# Shaping a nanobody interface against a Gallaecimonas DUF3630 protein

The target was a DUF3630 domain-containing protein from Gallaecimonas, possibly a single domain of the full protein. Its binding site lay along a helix and the neighbouring strands and loops, where aromatic and aliphatic side chains were bordered by glutamates and lysines.

Target sequence: MAFDQDNATLLLPLDTDWERFADDIQPWLARLELTVLRQESGADRHQWWVSFEGTELRLEYEDLSASTWLAAEDDEGLEVLAFLAKWAKLG

The binder was a nanobody (VHH) of 119 residues, which met this site with its three variable loops (CDR1, CDR2 and CDR3) and part of its framework.

Starting sequence: EVQLVESGGGLVQPGGSLTLSCAASGFFPSLDIMAWYRQAPGKKRELVAGILLERFAMYMDSVKGRFTISRDNAKNSVYLQMNSLRAEDTAVYYCATGDLYSGDNFLVWGQGTLVTVSS

Computed backbone of the complex, before any changes:
């Protein structure tokens, strides 16, 4: 797991693919207490909007990089990502 | 230099309750995140609960619904209300604090307070 303050992202260590993403992400949603608000998928990516106690974040998956990450859209979201990173890494 | 002092530990019967307190004193730049950890004999220290400022709290699964973390910024204190205690909650409980963005580790730790849950 890698928190990037400058880019406002939290990289998740999820080994998945496009087809398995919706199932493989569920333990992380539970661990980070994220509620799914809406989902969009393209041919080679997933873009979900999730909420942590009312703060909206983007959950992203891309086939090309085989990467899954959370992205913040504002300063409150950045604080939430940093908190979740500490919680998940230390828990 | 910031110091953390835990208190409120003791011996309690299963099903009982305790309130742990953690008072911060001294000079410190920021206390964005405060957390409670615990360590049982022969086990790794584990994160029990964390609080971001006065806004967001998280708990380990086994204590959800039984434990409540809270914070009083006027007193520079964080609390852990522990209800419905079980033998498995027996541990030394530690308070920790750190900056939100400064690395993965907490910067300051207290010395711990012992909680024993036994008949």
């Amino acid at each position: 797991m890698a928190f990037d303050q400058d880019n406002a992202t939290l990289l998740l260590p999820l080994d998945t693919d496009w087809e398995r993403f919706a199932d493989d992400i569920q333990p992380w949603l539970a661990r980070l207490e994220l509620t799914v608000l809406r989902q969009e998928s393209g041919a080679d990516r997933h873009q979900w909007w999730v909420s942590f106690e009312g703060t909206e974040l983007r959950l992203e998956y891309e086939d090309l990089s085989a990467s899954t990450w959370l992205a913040a859209e504002d300063d409150e979201g950045l604080e939430v990502l940093a908190f979740l990173a500490k919680w998940a890494k230390l828990g | 230099e910031v110091q953390l002092v835990e208190s409120g530990g003791g011996l309690v019967q299963p099903g009982g309750s305790l309130t742990l307190s953690c008072a911060a004193s001294g000079f410190f730049p920021s206390l964005d995140i405060m957390a409670w950890y615990r360590q049982a004999p022969g086990k790794k220290r584990e994160l029990v609960a964390g609080i971001l400022l006065e806004r967001f709290a998280m708990y380990m699964d086994s204590v959800k619904g039984r434990f409540t973390i809270s914070r009083d910024n006027a007193k520079n204190s964080v609390y852990l209300q522990m209800n419905s205690l079980r033998a498995e909650d027996t541990a030394v409980y530690y308070c920790a604090t750190g900056d939100l963005y400064s690395g993965d580790n907490f910067l300051v730790w207290g010395q711990g307070t012992l909680v024993t849950v036994s008949s």

All structures and binding outcomes here were predicted from modelled complexes, and none was measured. Residues are numbered sequentially along each chain, not by an antibody scheme. Each mutant was made from the best design so far, called the parent, and ranked against it. Every edit was in the binder.

## CDR3 along the target helix

Within the binder, the L100R change decreased its predicted affinity for the target. In the parent, this CDR3 leucine lay against E79, A82 and F83 of the target helix, whereas the mutant could not be placed on the target with confidence. Arginine might seem a natural partner for the glutamate, but the alanine and phenylalanine probably suited a compact, nonpolar neighbour better.

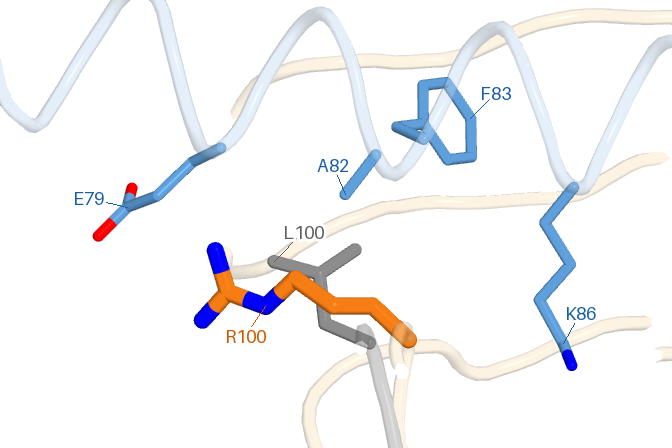
L100R beside target E79, A82, F83 and K86, with the old side chain gray, the new one orange and target residues blue. In every panel, a dashed line is a polar contact in that particular model; a bond that most other predictions lack is treated as absent in the text.

Introducing G103P was predicted to leave binding about the same. The CDR3 glycine had made a backbone hydrogen bond to target K86, while proline only grazed target K89. Binder S102 and D104 formed backbone bonds to that K86 instead, and binder N105 reached target L90, although the salt bridge from binder D104 to target K89 was lost. Gains and losses seemingly cancelled, and the parent was kept.

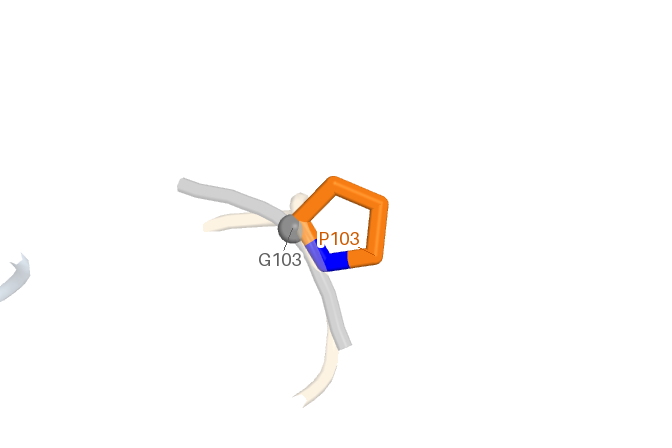
G103P in the binder, with no target residue close enough to be drawn.

## The aromatic patches facing CDR2 and CDR3

Next to the parent, the M58Y mutant was predicted to bind worse. This CDR2 methionine had nestled among target L32, E33, F52, F83, L84 and W87, and with tyrosine no reliable complex emerged. Methionine can bend to follow an irregular hydrophobic surface, which a rigid ring with a polar tip may have been unable to do.

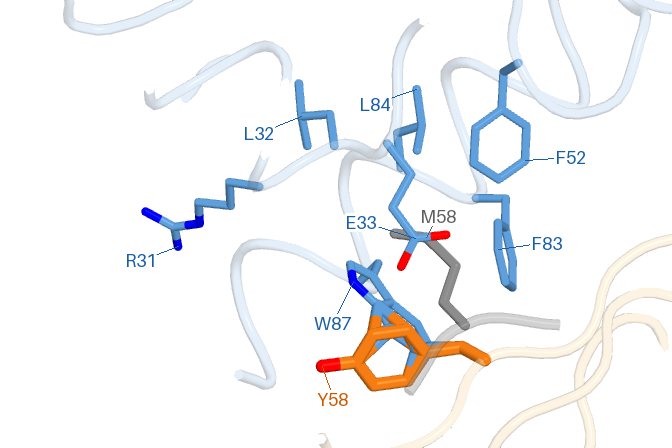
M58Y among target R31, L32, E33, F52, F83, L84 and W87.

Scoring of M58W against the target placed it below the parent in predicted binding. Tryptophan kept contact with target F83 and W87 but gave up L32, E33, F52 and L84. A new hydrogen bond from binder R55 to target T55 apparently did not compensate. The larger side chain reached less of the patch, suggesting that shape mattered more than hydrophobic bulk.

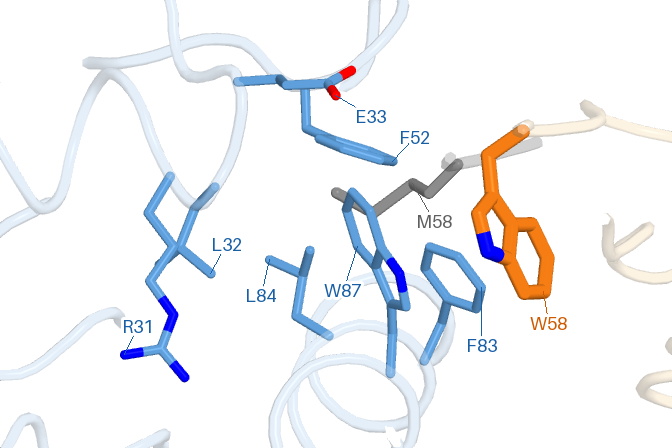
M58W with target R31, L32, E33, F52, F83, L84 and W87.

Carrying Y101K, the modelled complex appeared less stable than the parent's. The CDR3 tyrosine had rested against target F3, Q5, L78 and A82, while lysine found no lasting partner. Binder A57 gained a backbone hydrogen bond to target E53, but losing a broad ring from a largely nonpolar surface probably cost more.

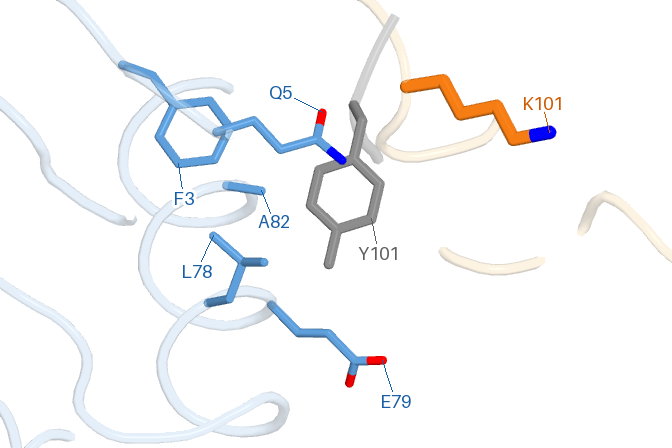
Y101K near target F3, Q5, L78, E79 and A82.

## CDR2 and the target's strands and loops

Taken alone, the I51W mutant was expected to bind about as tightly as the parent. Both isoleucine and tryptophan at this CDR2 position only brushed target F83, and neighbouring binder L52 lost its contact with target E79. The extra bulk seemed tolerated but added nothing to the interface, so isoleucine stayed.

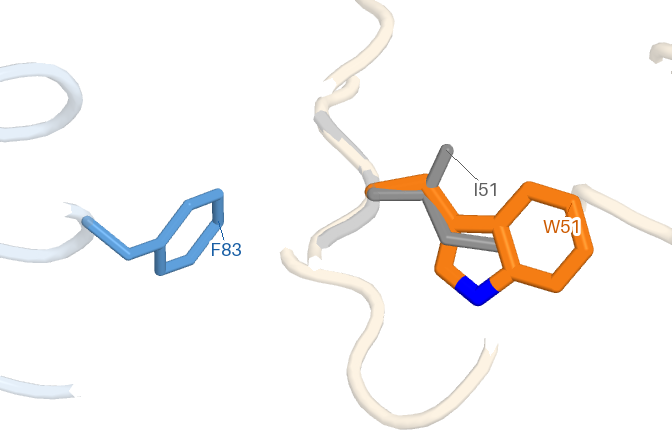
I51W beside target F83.

Within the binder, the Y59F change did not appreciably alter predicted affinity. With or without its hydroxyl, this CDR2 ring made only glancing contact with target E33 and W87. Binder S102 picked up a backbone hydrogen bond to target K86 without evident benefit, and the starting design remained the parent.

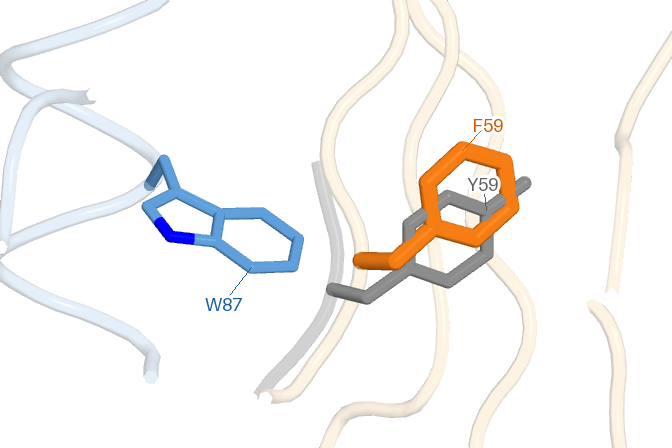
Y59F beside target W87.

Introducing A57M was predicted to raise binding greatly. Alanine at this CDR2 position had scarcely reached target E33 and E53, whereas methionine made a backbone hydrogen bond to E53. Elsewhere, binder L52 gained contact with target V80, and binder S102 replaced G103 as a backbone partner of target K86. There were apparent costs too: binder M58 lost touch with target L84, binder D104 lost its salt bridge to target K89, and binder D32 came near the like charge of target E79.

A backbone bond does not require methionine, and alanine had formed the same one in the Y101K mutant. The longer side chain may have helped to seat CDR2, but the contacts did not fully explain so large a gain. A57M was carried forward.

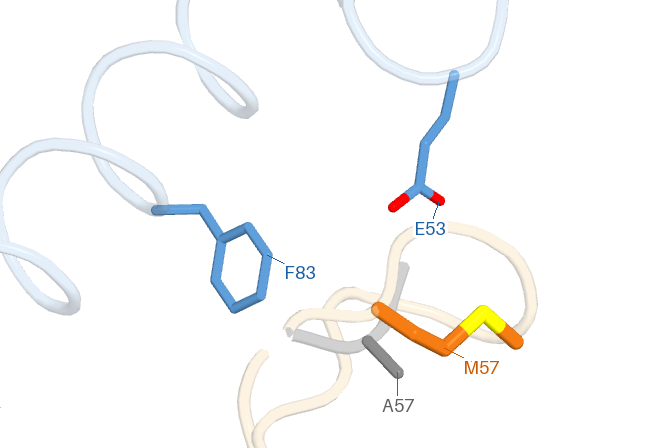
A57M with target E53 and F83.

Next to this new parent, the I51W mutant was predicted to bind far worse. Isoleucine still only skimmed target F83, yet tryptophan now left the binder without a trustworthy placement. The same edit had been neutral when binder position 57 held alanine, so tryptophan and methionine may have competed for room within CDR2. Tolerance of an edit depended on the sequence around it.

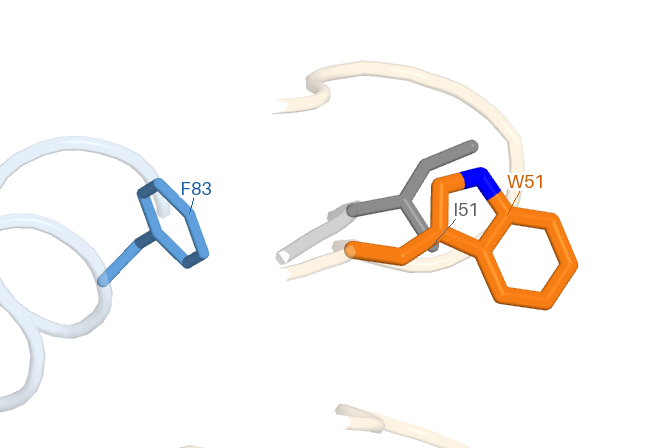
I51W shown with target F83.

Scoring of F56Y against the target placed it above the parent in predicted binding. The CDR2 phenylalanine had sat among target F52, E53, T55, E76, V80 and F83. Tyrosine preserved all of those contacts and added hydrogen bonds to target T55 and E76. Its hydroxyl probably satisfied the polar rim of a site that already fitted the ring. F56Y joined A57M in the parent.

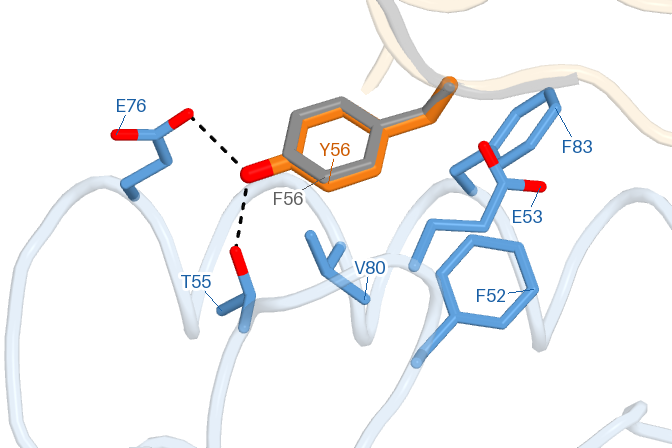
F56Y among target F52, E53, T55, E76, V80 and F83.

## The acidic rim facing CDR1 and CDR2

Carrying D32P, the modelled complex appeared more stable than the parent's. The CDR1 aspartate had held a negative charge close to target E79, and proline made no persistent contact with the target. The gain therefore probably came from removing repulsion, although proline may also have stiffened the loop. The parent became A57M/F56Y/D32P.

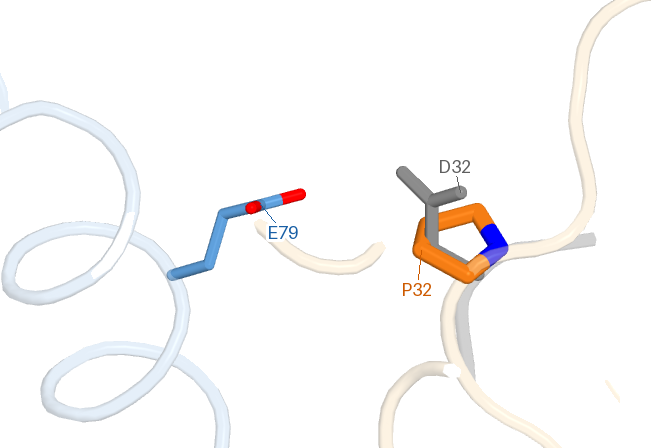
D32P near target E79.

Taken alone, the R55N mutant was expected to bind far less tightly than the parent. This CDR2 arginine had formed a salt bridge with target E76 and a hydrogen bond to the backbone of target E53. Asparagine, shorter and uncharged, merely brushed that E53. Contacts from binder L47 to target G91 and from binder F106 to target K86 also disappeared, suggesting that the arginine helped to position the whole nanobody.

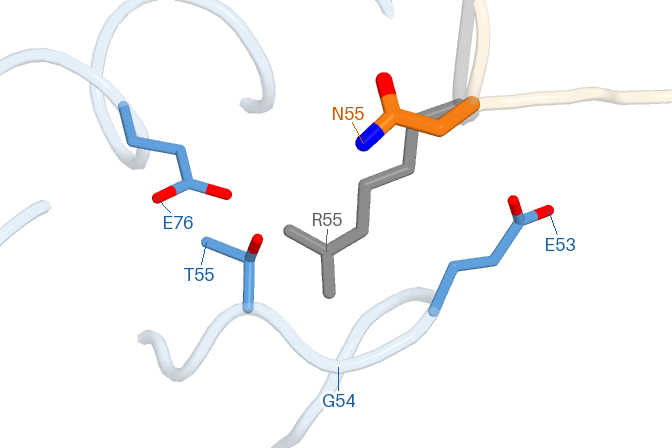
R55N beside target E53, G54, T55 and E76.

## The hydrophobic patch beneath CDR2

Within the binder, the M58Y change sharply decreased predicted affinity when made on this parent. Methionine here touched target L32, E33, F52, F83 and W87, and tyrosine again yielded no dependable model of the complex. The edits adopted in the meantime had apparently made the patch no more welcoming to a rigid ring.

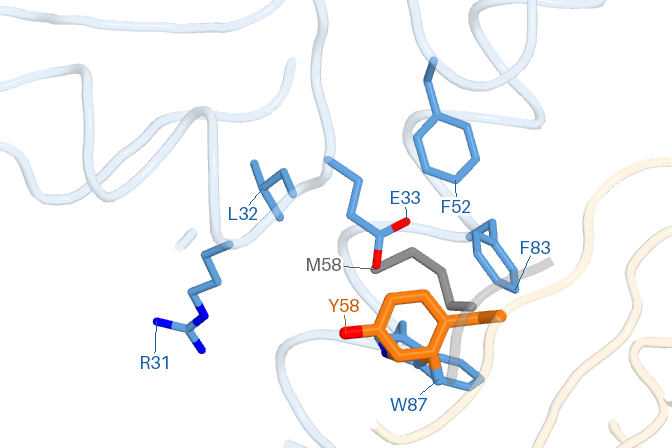
M58Y with target R31, L32, E33, F52, F83 and W87.

Introducing M58K was predicted to lower binding greatly. Lysine retained methionine's contacts with target F52, F83 and W87 and lost the one with L32, while adding a salt bridge to target E33 and a hydrogen bond to the backbone of target R31. Those contacts looked favourable and did not by themselves explain the result. A likely cost was stripping water from a charged group in hydrophobic surroundings, which new polar bonds do not always repay.

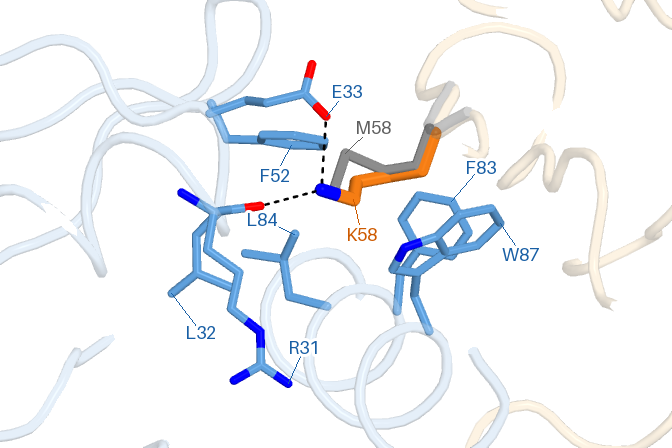
M58K among target R31, L32, E33, F52, F83, L84 and W87.

## The three loops around the target helix

Next to the parent, the G103L mutant was predicted to bind about equally well. Glycine by now only skirted target K86, K89 and L90, whereas leucine leaned against target A85, K86 and K89. As with proline earlier, the contacts shifted without a clear benefit, perhaps because this part of CDR3 was exposed and adaptable. Glycine was retained.

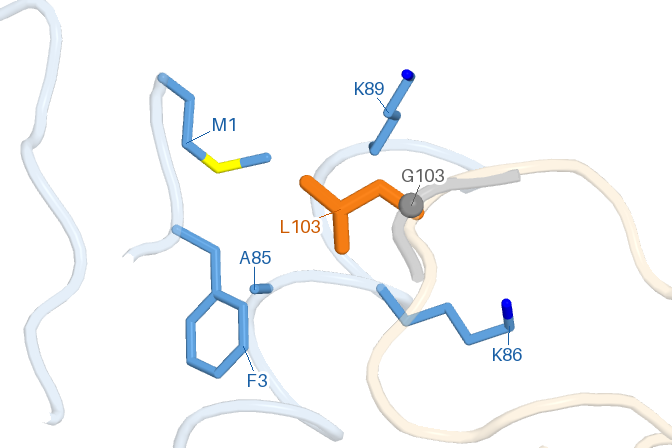
G103L near target M1, F3, A85, K86 and K89.

Scoring of I33V against the target placed its predicted binding below the parent's. Both side chains at this CDR1 position pressed against target F83, so no change of partner accounted for the drop. Valine is one carbon smaller and may simply have filled the space beside the ring less snugly.

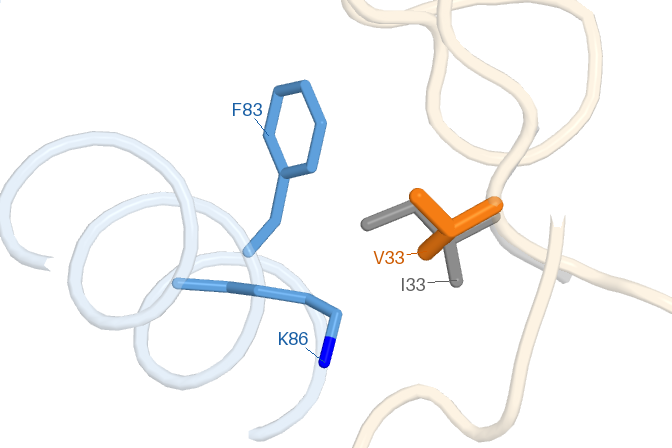
I33V beside target F83 and K86.

Carrying Y101H, the computed complex appeared less stable than the parent's. Histidine exchanged tyrosine's packing against target F3, Q5, L78 and A82 for a hydrogen bond to Q5. Binder I33 gained contact with target A82, and binder S102 and N105 made new hydrogen bonds to target K86. However, binder Y56 and L100 lost contact with target F83, as did binder L47 with target G91. Together with Y101K, this suggested that position 101 needed a broad hydrophobic face, which a smaller, more polar ring could not supply.

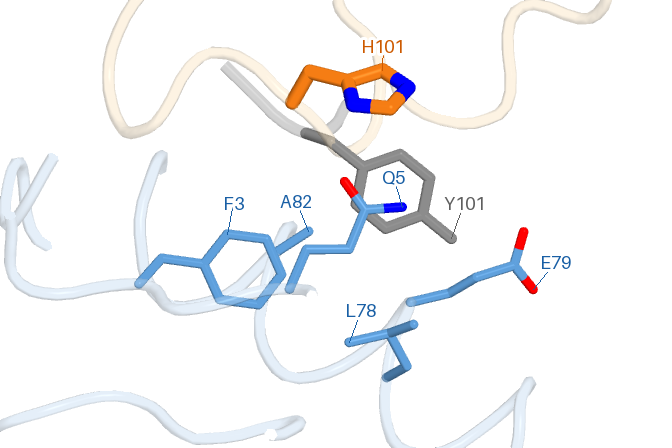
Y101H with target F3, Q5, L78, E79 and A82.

Taken alone, the Y56V mutant was expected to bind far less tightly than the parent. Tyrosine had spanned target F52, E53, T55, E76, V80 and F83, with hydrogen bonds to T55 and E76. The valine mutant's position on the target was too uncertain to interpret, but a short, branched side chain could presumably replace neither the ring nor its hydroxyl.

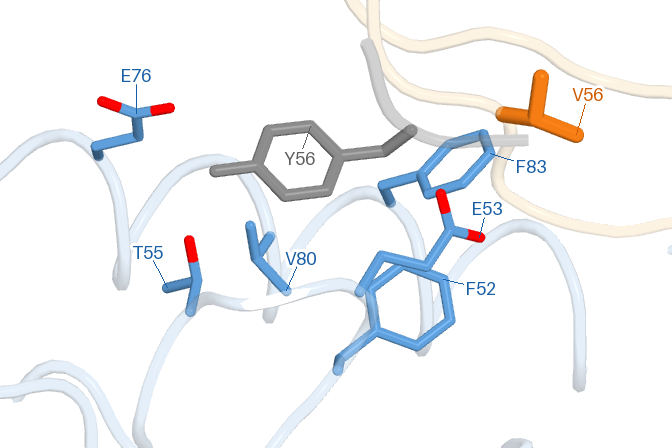
Y56V laid onto the parent's pose, with target F52, E53, T55, E76, V80 and F83.

## The interface as a whole

The best design in the series was D32P/F56Y/A57M, which was predicted to bind far better than the start and had a confidently modelled interface.

Final sequence: EVQLVESGGGLVQPGGSLTLSCAASGFFPSLPIMAWYRQAPGKKRELVAGILLERYMMYMDSVKGRFTISRDNAKNSVYLQMNSLRAEDTAVYYCATGDLYSGDNFLVWGQGTLVTVSS

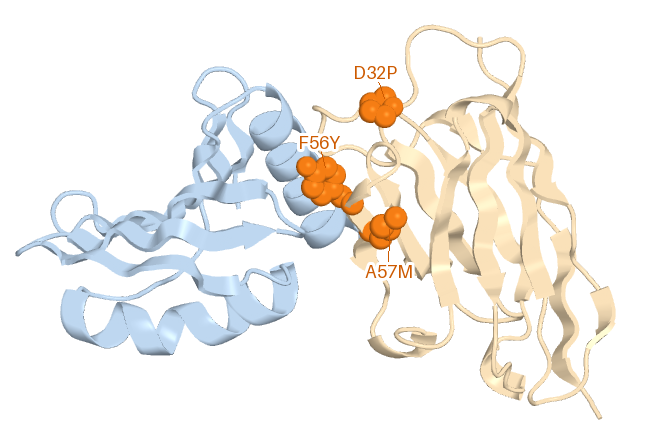
The whole final complex, with the target pale blue, the binder pale orange and the D32P/F56Y/A57M side chains as orange spheres.

The predictions favoured a binder that surrounded target F83 with closely fitting hydrophobic side chains, supplied here by binder I33, L52, Y56, M58 and L100. Among the residues tried, binder position 58 did best with flexible methionine, 33 with isoleucine and 100 with leucine. Tyrosine was preferred at 56, where it combined packing with hydrogen bonds, and at 101, where it covered a neighbouring patch. Methionine at 57 gave the largest predicted gain, possibly by shaping CDR2.

Along the target's acidic rim, the models favoured a long, positive side chain at binder position 55 and proline over aspartate at 32. Binder K64 paired with target E33, and binder L47 and F106 covered the helix around target L90, though these positions were never varied. Binder positions 59 and 103 accepted the edits tried without clear gain.

The predictions argued against rigid rings at binder position 58, positive charges at 58, 100 or 101, smaller side chains at 33, 55, 56 or 101, and tryptophan at 51 alongside methionine at 57. They favoured new polar bonds where the hydrophobic fit was largely preserved.